Variants of an antibody Fv directed at bacterial integration host factor

The target was integration host factor from bacteria: MPLPPQLTDAQRKAALEKAAKARKERAEIKSKLKMGSLSLQELLDNAPGNDIIGKMKVLAVLEALPGVGKVRARRLLEELDISESRRIRGLGAKQAKGLLEKFNA

The starting binder was an antibody Fv: VH: EVQLLESGGGLVQPGGSLRLSCAASGFTISDYRMSWVRQAPGKGLEWVSSIAVPYDLTYYADSVKGRFTISRDNSKNTLYLQMNSLRAEDTAVYYCARYDKVDSPSGKYNQVWGQGTTVTVSS VL: QAVLTQPASLSASPGASASLTCTLRSGISVGKHWIYWYQQKPGSPPQYLLRYASDSNKQQGSGVPSRFSGSKDASANAGILLISGLQSEDEADYYCMISGQIQYVFGGGTKLTVL

Co-folded model of the target and the binder:
């Protein structure tokens, strides 16, 4: 089994900084969802070409929405036949429409 | 330069049909949420319909649901509104609008609106 | 009951400030919504001005002067468009809007007269 290439100290530092930035950006997105300053529709509008949003789990996004706890989030996924491991970039059109219709305007 | 140009308005009798077009330039129409918004003479703005990314999901105001159809032709970079079973209350200037993506790291957000096209429904 | 209520008209003097209100219907909290603002001059399409959720979450439209700003009055359940240093060119109709997940709702508009 081949070993992966060894990273330089500069490459390792850059990878850690990228991971920390990504974690901060995901936390900011979840905070905006919780506060109501970013809607599910707006998040989906931003998903194309956004690797941070695209890699977020649908379950995590739903749990961040106002008034949506873990039980309701899992029930929504089950009703719409969405895997709990599904990420935003893998969400199909029918599934997205179904989720959006569950929430008020 | 980003521009939207509506066309296809005109005078039509009640029960008739029209198709409005909104030609986009300076951007790819399939990358953005697009809307139709109308304004009756002397009245305020009323949202009519939207088509969203990335799935082209469509949405309609209750007042037009079942009669109007929003669509786009990406090869022509053009948004459409097919209006059927027109009524006098559909008389308005119809605007198309492009909405920017909202959660940008740059913090910038803008909207682009066309000049409008006038639909008159009268017997 | 209208979802968004705006006064029909407002007058203010050149150089003064105008505060345009957009009141949300009971049961819809202004604290949970972005408030979008538009200017429309006679014979012209609406122009997006800005949107406001909080002092840390706000976005000006391209080319919109900084004398236009948004705020909220939570006790009145209202969004506010503030226009400072009024100029004659600010005479226009002003609309507020909120967006839901699948629909948009406009206020009835305010005609601002600069005298």
């Amino acid at each position: 089994m081949p070993l992966p290439p060894q990273l330089t100290d500069a490459q390792r530092k850059a990878a850690l900084e990228k991971a920390a930035k990504a974690r901060k950006e995901r936390a900011e997105i979840k905070s905006k969802l919780k506060m109501g300053s970013l809607s599910l529709q707006e998040l989906l509008d931003n998903a194309p070409g956004n690797d941070i949003i695209g890699k977020m789990k649908v379950l995590a996004v739903l749990e961040a929405l106002p008034g949506v706890g873990k039980v309701r989030a899992r029930r929504l996924l089950e009703e719409l036949d969405i895997s709990e491991s599904r990420r935003i970039r893998g969400l199909g059109a029918k599934q997205a429409k179904g989720l959006l219709e569950k929430f008020n305007a | 330069e980003v521009q939207l140009l509506e066309s296809g308005g005109g005078l039509v009798q009640p029960g008739g049909s029209l198709r409005l077009s909104c030609a986009a330039s300076g951007f790819t129409i399939s990358d953005y949420r697009m809307s139709w918004v109308r304004q009756a003479p002397g009245k305020g703005l009323e949202w009519v319909s939207s088509i969203a990314v990335p799935y082209d999901l469509t949405y309609y105001a209750d007042s037009v649901k079942g009669r109007f159809t929003i669509s786009r032709d990406n090869s022509k970079n053009t948004l459409y509104l097919q209006m059927n079973s027109l009524r006098a209350e559909d008389t308005a200037v119809y605007y198309c609008a492009r909405y920017d993506k909202v959660d940008s790291p740059s913090g910038k957000y803008n909207q682009v609106w066309g000049q409008g096209t006038t639909v008159t429904v009268s017997s | 009951q209208a979802v968004l209520t705006q006064p029909a008209s407002l007058s203010a003097s050149p150089g003064a400030s105008a505060s345009l209100t957009c009141t949300l219907r009971s049961g819809i909290s202004v604290g949970k919504h972005w408030i979008y603002w538009y200017q429309q001059k006679p014979g012209s399409p609406p122009q997006y001005l800005l949107r406001y959720a909080s002092d840390s979450n706000k976005q000006q439209g391209s080319g919109v002067p900084s004398r236009f700003s948004g705020s909220k009055d939570a006790s009145a359940n209202a969004g506010i468009l503030l226009i400072s240093g009024l100029q004659s060119e600010d005479e226009a109709d002003y609309y507020c809007m909120i967006s839901g997940q699948i629909q948009y709702v406009f206020g009835g508009g305010t005609k601002l007269t600069v005298l």

All structures and effects on binding described here were predicted by computation, and none was measured. Binder residues carry the prefix H: (heavy chain) or L: (light chain), and target residues carry none. Numbering is sequential along each chain.

The site combined helices and adjoining loops. At the start, H:Arg33, H:Asp103 and L:Arg51 formed salt bridges with Asp45, Lys32 and Glu42, respectively. H:Tyr55 hydrogen-bonded to the backbone of Leu91, and L:Trp34 to that of Ser37, while CDR-L3 met the target's C-terminal end. Each trial was compared with the baseline, the best design up to that point.

Trial 1 changed L:alanine 53 to phenylalanine, and predicted binding improved greatly. The alanine, in CDR-L2, had made no lasting contact, whereas the ring lay against Met35, Gly36 and Ser37. Glycine leaves its backbone accessible, which probably suited a flat aromatic group. Although the L:Arg51 salt bridge to Glu42 was lost, this variant became the baseline.

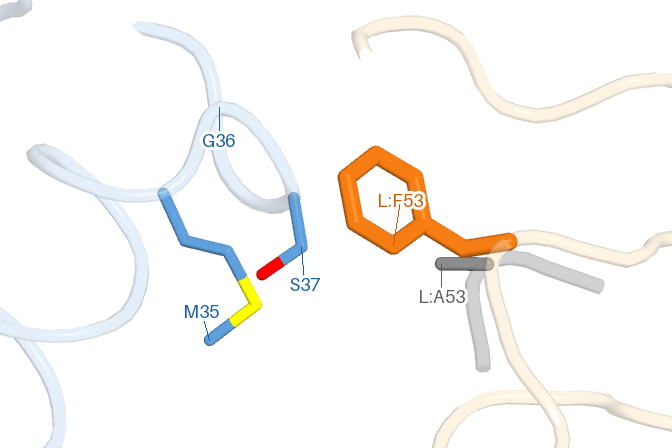
L:alanine 53 to phenylalanine beside Met35, Gly36 and Ser37, with the old side chain gray, the new one orange and target residues blue. Each close-up shows one of several predicted models, with close polar atoms joined by dashes; a bond that most other predictions lack is treated as absent in the text.

In trial 2, L:glutamine 101 to lysine left predicted binding essentially unchanged. Both versions of this CDR-L3 residue rested against Phe103 and Asn104. Lysine added a hydrogen bond to the Phe103 backbone, perhaps worth little in competition with water. The baseline was kept.

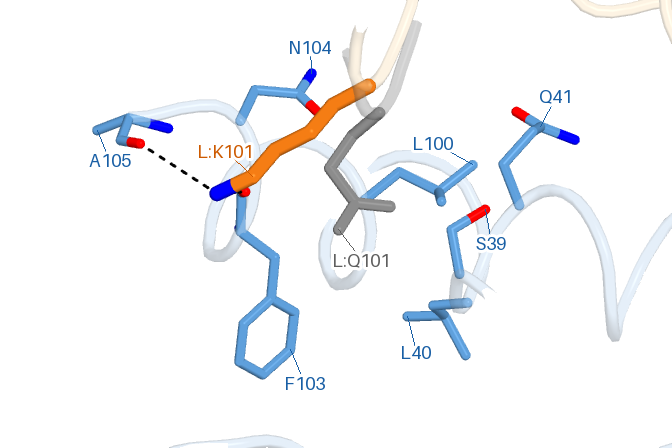
L:glutamine 101 to lysine, with Gln41, Phe103, Asn104 and Ala105.

Trial 3, L:isoleucine 102 to valine, ranked about level with the baseline and was not adopted. Either side chain touched Asn104, so isoleucine's extra carbon apparently contributed little.

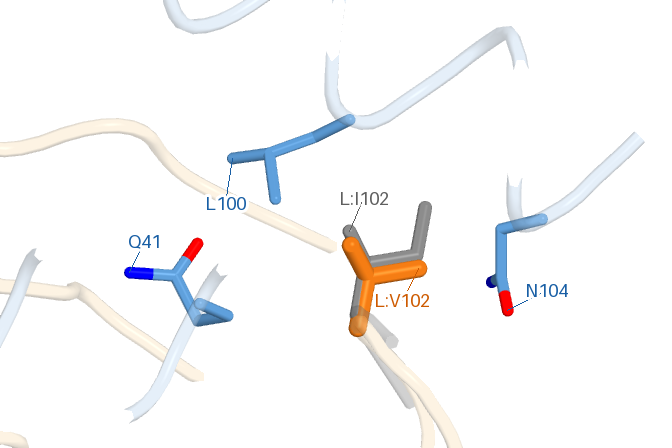
L:isoleucine 102 to valine, with Gln41, Leu100 and Asn104.

Trial 4 changed H:tyrosine 55 to aspartate and sharply reduced predicted binding. Besides bonding to the Leu91 backbone, this CDR-H2 tyrosine had covered Gly92, Ala93 and Ala96. The variant could not be placed reliably on the target and was discarded. A short, charged side chain presumably could neither cover these small residues nor replace the hydroxyl's bond.

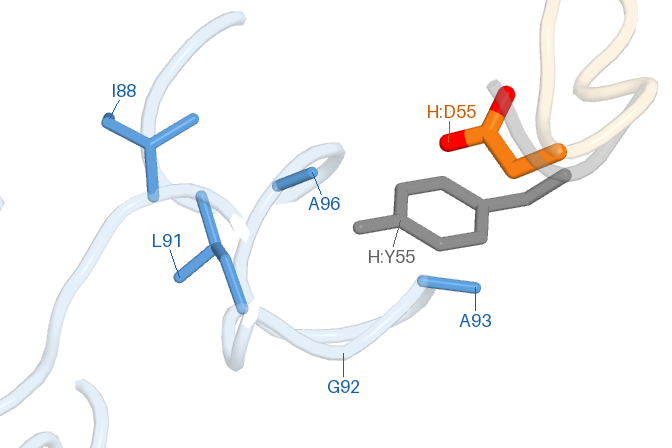
H:tyrosine 55 to aspartate, with the variant laid onto the earlier pose beside Leu91, Gly92, Ala93 and Ala96.

In trial 5, H:aspartate 103 to leucine improved predicted binding. This CDR-H3 position gave up its salt bridge to Lys32, settled against Leu38 and Asn46, and made a backbone hydrogen bond to Asn46. H:Lys101 also came into contact with Asn46. Nonpolar packing on Leu38 may have been worth more than the ion pair, and the leucine was carried forward.

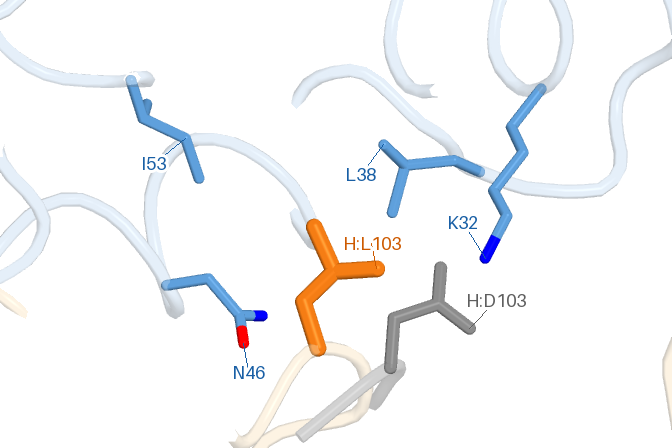
H:aspartate 103 to leucine, with Lys32, Leu38, Asn46 and Ile53.

Trial 6 combined H:proline 54 to valine, H:lysine 101 to tryptophan and L:asparagine 57 to tryptophan, and ranked far lower. The proline had contacted Pro48 and the lysine Asn46, while the asparagine had only grazed Lys32, Met35 and Ser37. No dependable pose emerged. A loosened CDR-H2 or crowding by the tryptophans could have been responsible, but the effects were not separable.

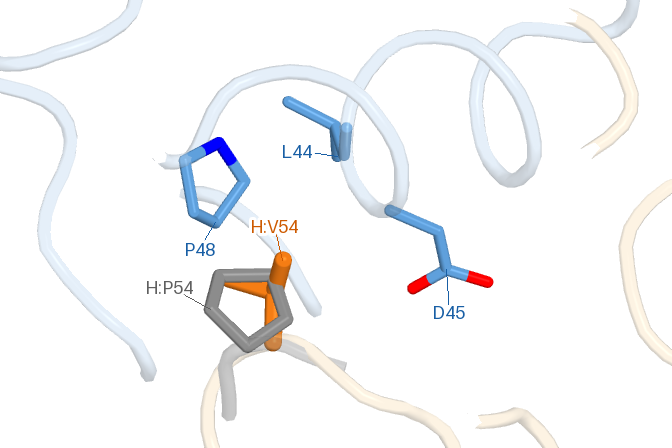
H:proline 54 to valine, with Leu44, Asp45 and Pro48.

Trial 7 repeated L:glutamine 101 to lysine on the newer baseline, and predicted binding was again about the same. The hydrogen bond to the Phe103 backbone reappeared without evident benefit, and glutamine stayed.

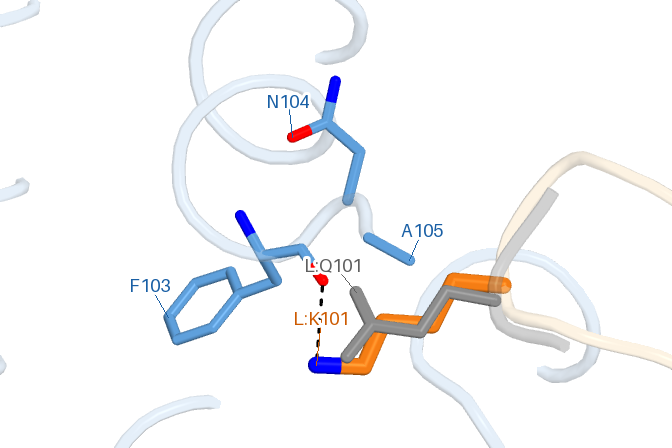
L:glutamine 101 to lysine, with Phe103, Asn104 and Ala105.

In trial 8, H:arginine 33 to tyrosine, H:alanine 52 to proline and H:tyrosine 55 to threonine together greatly reduced predicted binding. H:Tyr33, in CDR-H1, touched Gln41 and Asp45 but could not form the salt bridge. H:Pro52 pressed on Gln41, which alanine had only brushed. H:Thr55 kept contact with Ala93 alone and lost the bond to Leu91. That loss echoed trial 4, although any of the substitutions could have contributed.

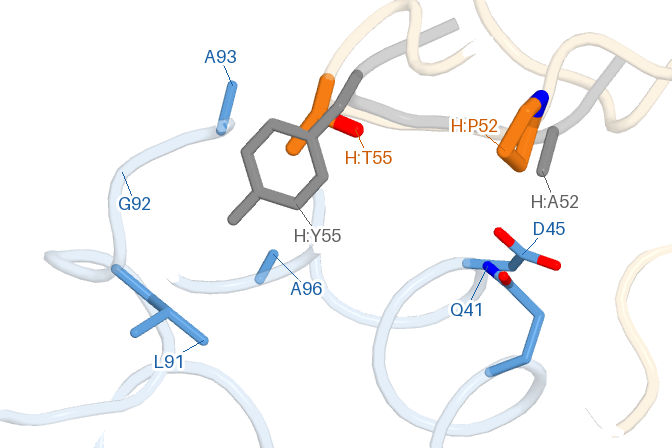
H:tyrosine 55 to threonine and H:alanine 52 to proline, with Gln41, Asp45, Leu91 and Ala93.

Trial 9 introduced H:valine 53 to alanine, H:lysine 101 to asparagine and H:leucine 103 to tyrosine, and ranked lower. The shorter H:Ala53 and H:Asn101 scarcely reached their former partners, Asp45 and Asn46. H:Tyr103 held on to Asn46 but exchanged Leu38 for Ile53, and H:Val102 lost its backbone hydrogen bond to Asn46. Looser packing around Asp45 and Asn46 was a plausible shared cause.

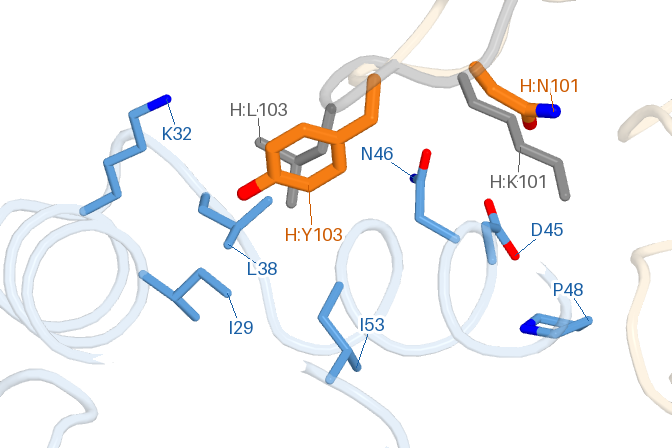
H:leucine 103 to tyrosine and H:lysine 101 to asparagine, with Leu38, Asp45, Asn46 and Ile53.

With H:alanine 52 to aspartate, H:valine 102 to leucine and H:leucine 103 to proline, trial 10 ranked far below the baseline. H:Asp52 gained a hydrogen bond to Gln41 and H:Leu102 reached Glu42, but H:Pro103 largely withdrew from Leu38 and Asn46 and lost the backbone bond. The H:Arg33 salt bridge, a hydrogen bond from H:Tyr59 to Gln41 and the H:Lys101 contact with Asn46 also disappeared. Proline's lack of a backbone NH and a new negative charge near Asp45 may both have mattered.

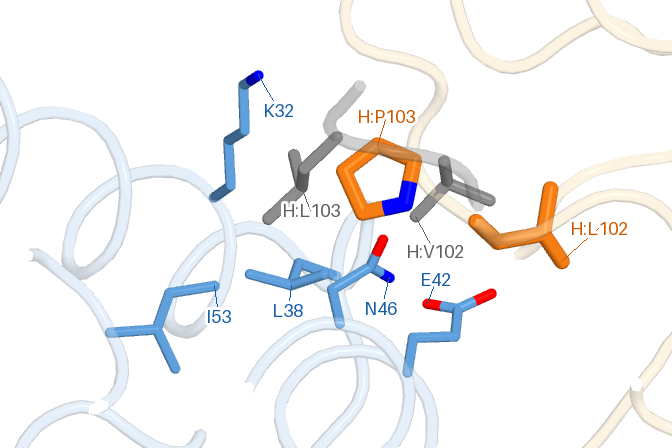
H:leucine 103 to proline and H:valine 102 to leucine, with Leu38, Glu42 and Asn46.

Trial 11 combined H:alanine 52 to proline, L:tyrosine 36 to histidine and L:arginine 51 to asparagine, and predicted binding was much reduced. Proline again leaned on Gln41, and the H:Tyr59 bond to that residue was lost. Both light-chain positions lost their faint contact with Glu42. Crowding at Gln41 or less positive charge near Glu42 might explain the drop, but neither was tested alone.

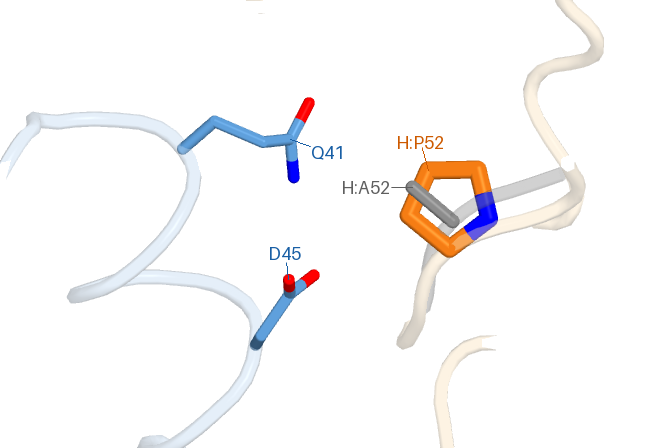
H:alanine 52 to proline, with Gln41 and Asp45.

In trial 12, L:glycine 100 to tyrosine made no appreciable difference to the ranking. Neither residue engaged the target consistently. Elsewhere, the L:Arg51 salt bridge to Glu42 returned and H:Lys101 lost contact with Asn46. The design from trial 5 remained the baseline.

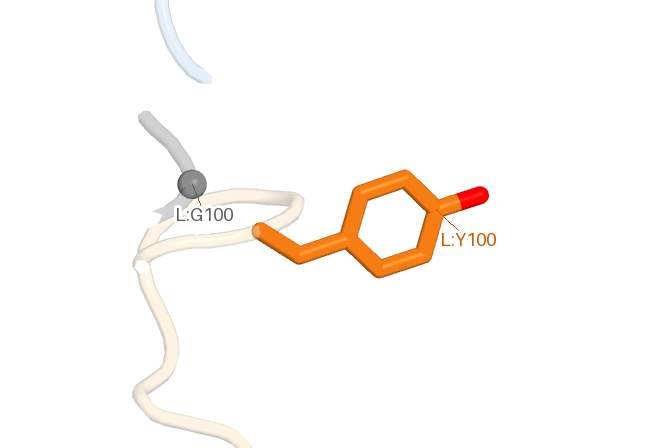
L:glycine 100 to tyrosine, with no target residue near enough to be drawn.

Trial 13 changed H:leucine 57 to tyrosine and reduced predicted binding. Both side chains lay against Lys97 from CDR-H2, so the contacts did not explain the difference. Leucine was retained.

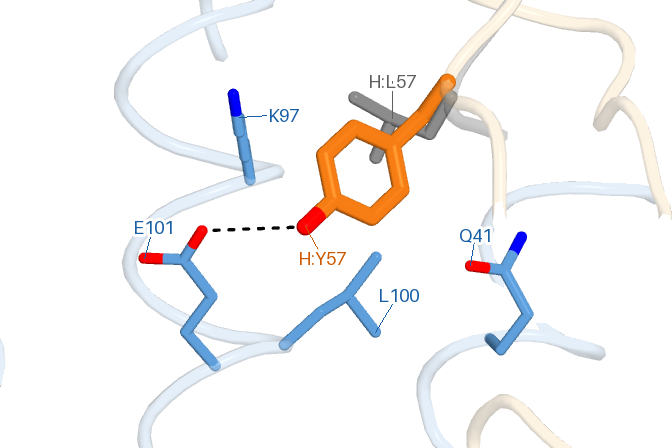
H:leucine 57 to tyrosine, with Gln41, Lys97, Leu100 and Glu101.

Trial 14 joined L:glycine 100 to tyrosine, L:glutamine 101 to lysine and L:isoleucine 102 to leucine, and ranked higher. Where isoleucine had only skimmed Asn104, L:Leu102 fitted against Leu100, Glu101 and Asn104. L:Lys101 met Ala105 instead of Phe103 and Asn104, and L:Tyr100 still made no stable contact. The L:Arg51 salt bridge returned, while the H:Tyr59 bond was lost. Because the tyrosine and lysine had each been neutral alone, leucine's nonpolar reach toward Leu100 was a reasonable explanation, but it was not isolated and the effect may have been cooperative. All three substitutions entered the baseline.

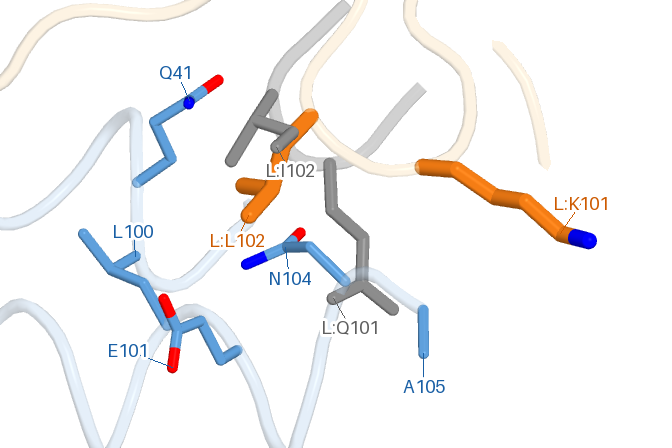
L:glutamine 101 to lysine and L:isoleucine 102 to leucine, with the old binder laid onto the new pose beside Leu100, Glu101, Asn104 and Ala105.

In trial 15, L:phenylalanine 53 to serine reduced predicted binding. Packing across Met35, Gly36 and Ser37 shrank to a marginal contact with Ser37. Like the original alanine, serine seemed too small to cover this surface, and phenylalanine was kept.

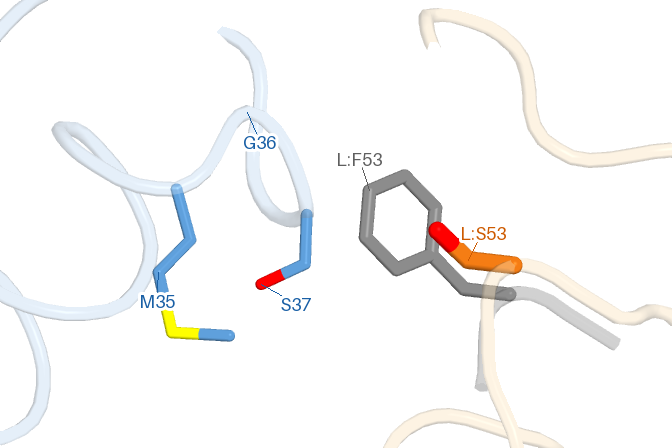
L:phenylalanine 53 to serine, with Met35, Gly36 and Ser37.

The best design overall came from trial 14 and ranked far higher than the start. It carried H:Leu103, L:Phe53, L:Tyr100, L:Lys101 and L:Leu102, and its interface was predicted with confidence.

Its sequence was: VH: EVQLLESGGGLVQPGGSLRLSCAASGFTISDYRMSWVRQAPGKGLEWVSSIAVPYDLTYYADSVKGRFTISRDNSKNTLYLQMNSLRAEDTAVYYCARYDKVLSPSGKYNQVWGQGTTVTVSS VL: QAVLTQPASLSASPGASASLTCTLRSGISVGKHWIYWYQQKPGSPPQYLLRYFSDSNKQQGSGVPSRFSGSKDASANAGILLISGLQSEDEADYYCMISYKLQYVFGGGTKLTVL

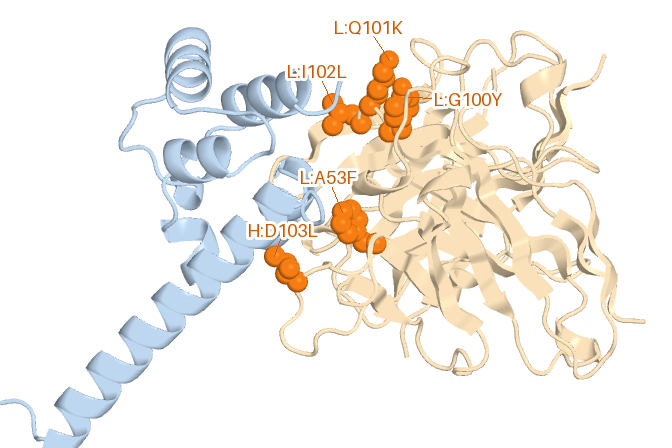
The whole final complex, with the target pale blue, the binder pale orange and side chains that differ from the start as orange spheres.

Against this target, the predictions favored aromatic rings where helices met loops: phenylalanine at L:53 over Met35 to Ser37, and tyrosine at H:55 over Gly92, Ala93 and Ala96, bonded to the Leu91 backbone. They preferred leucine to aspartate at H:103, beside Leu38 and Asn46, and leucine to tyrosine at H:57. Leucine at L:102, facing Leu100, was favored in combination with L:Tyr100 and L:Lys101. The best model also kept arginines at H:33 and L:51 opposite Asp45 and Glu42, compact nonpolar residues at H:53 and H:54, and L:Trp34 on Ser37, although none of these was tested singly. The predictions argued against small polar residues at H:55 or L:53 and, on the weaker evidence of combined substitutions, against enlarging H:Ala52, removing the arginines or placing proline at H:103.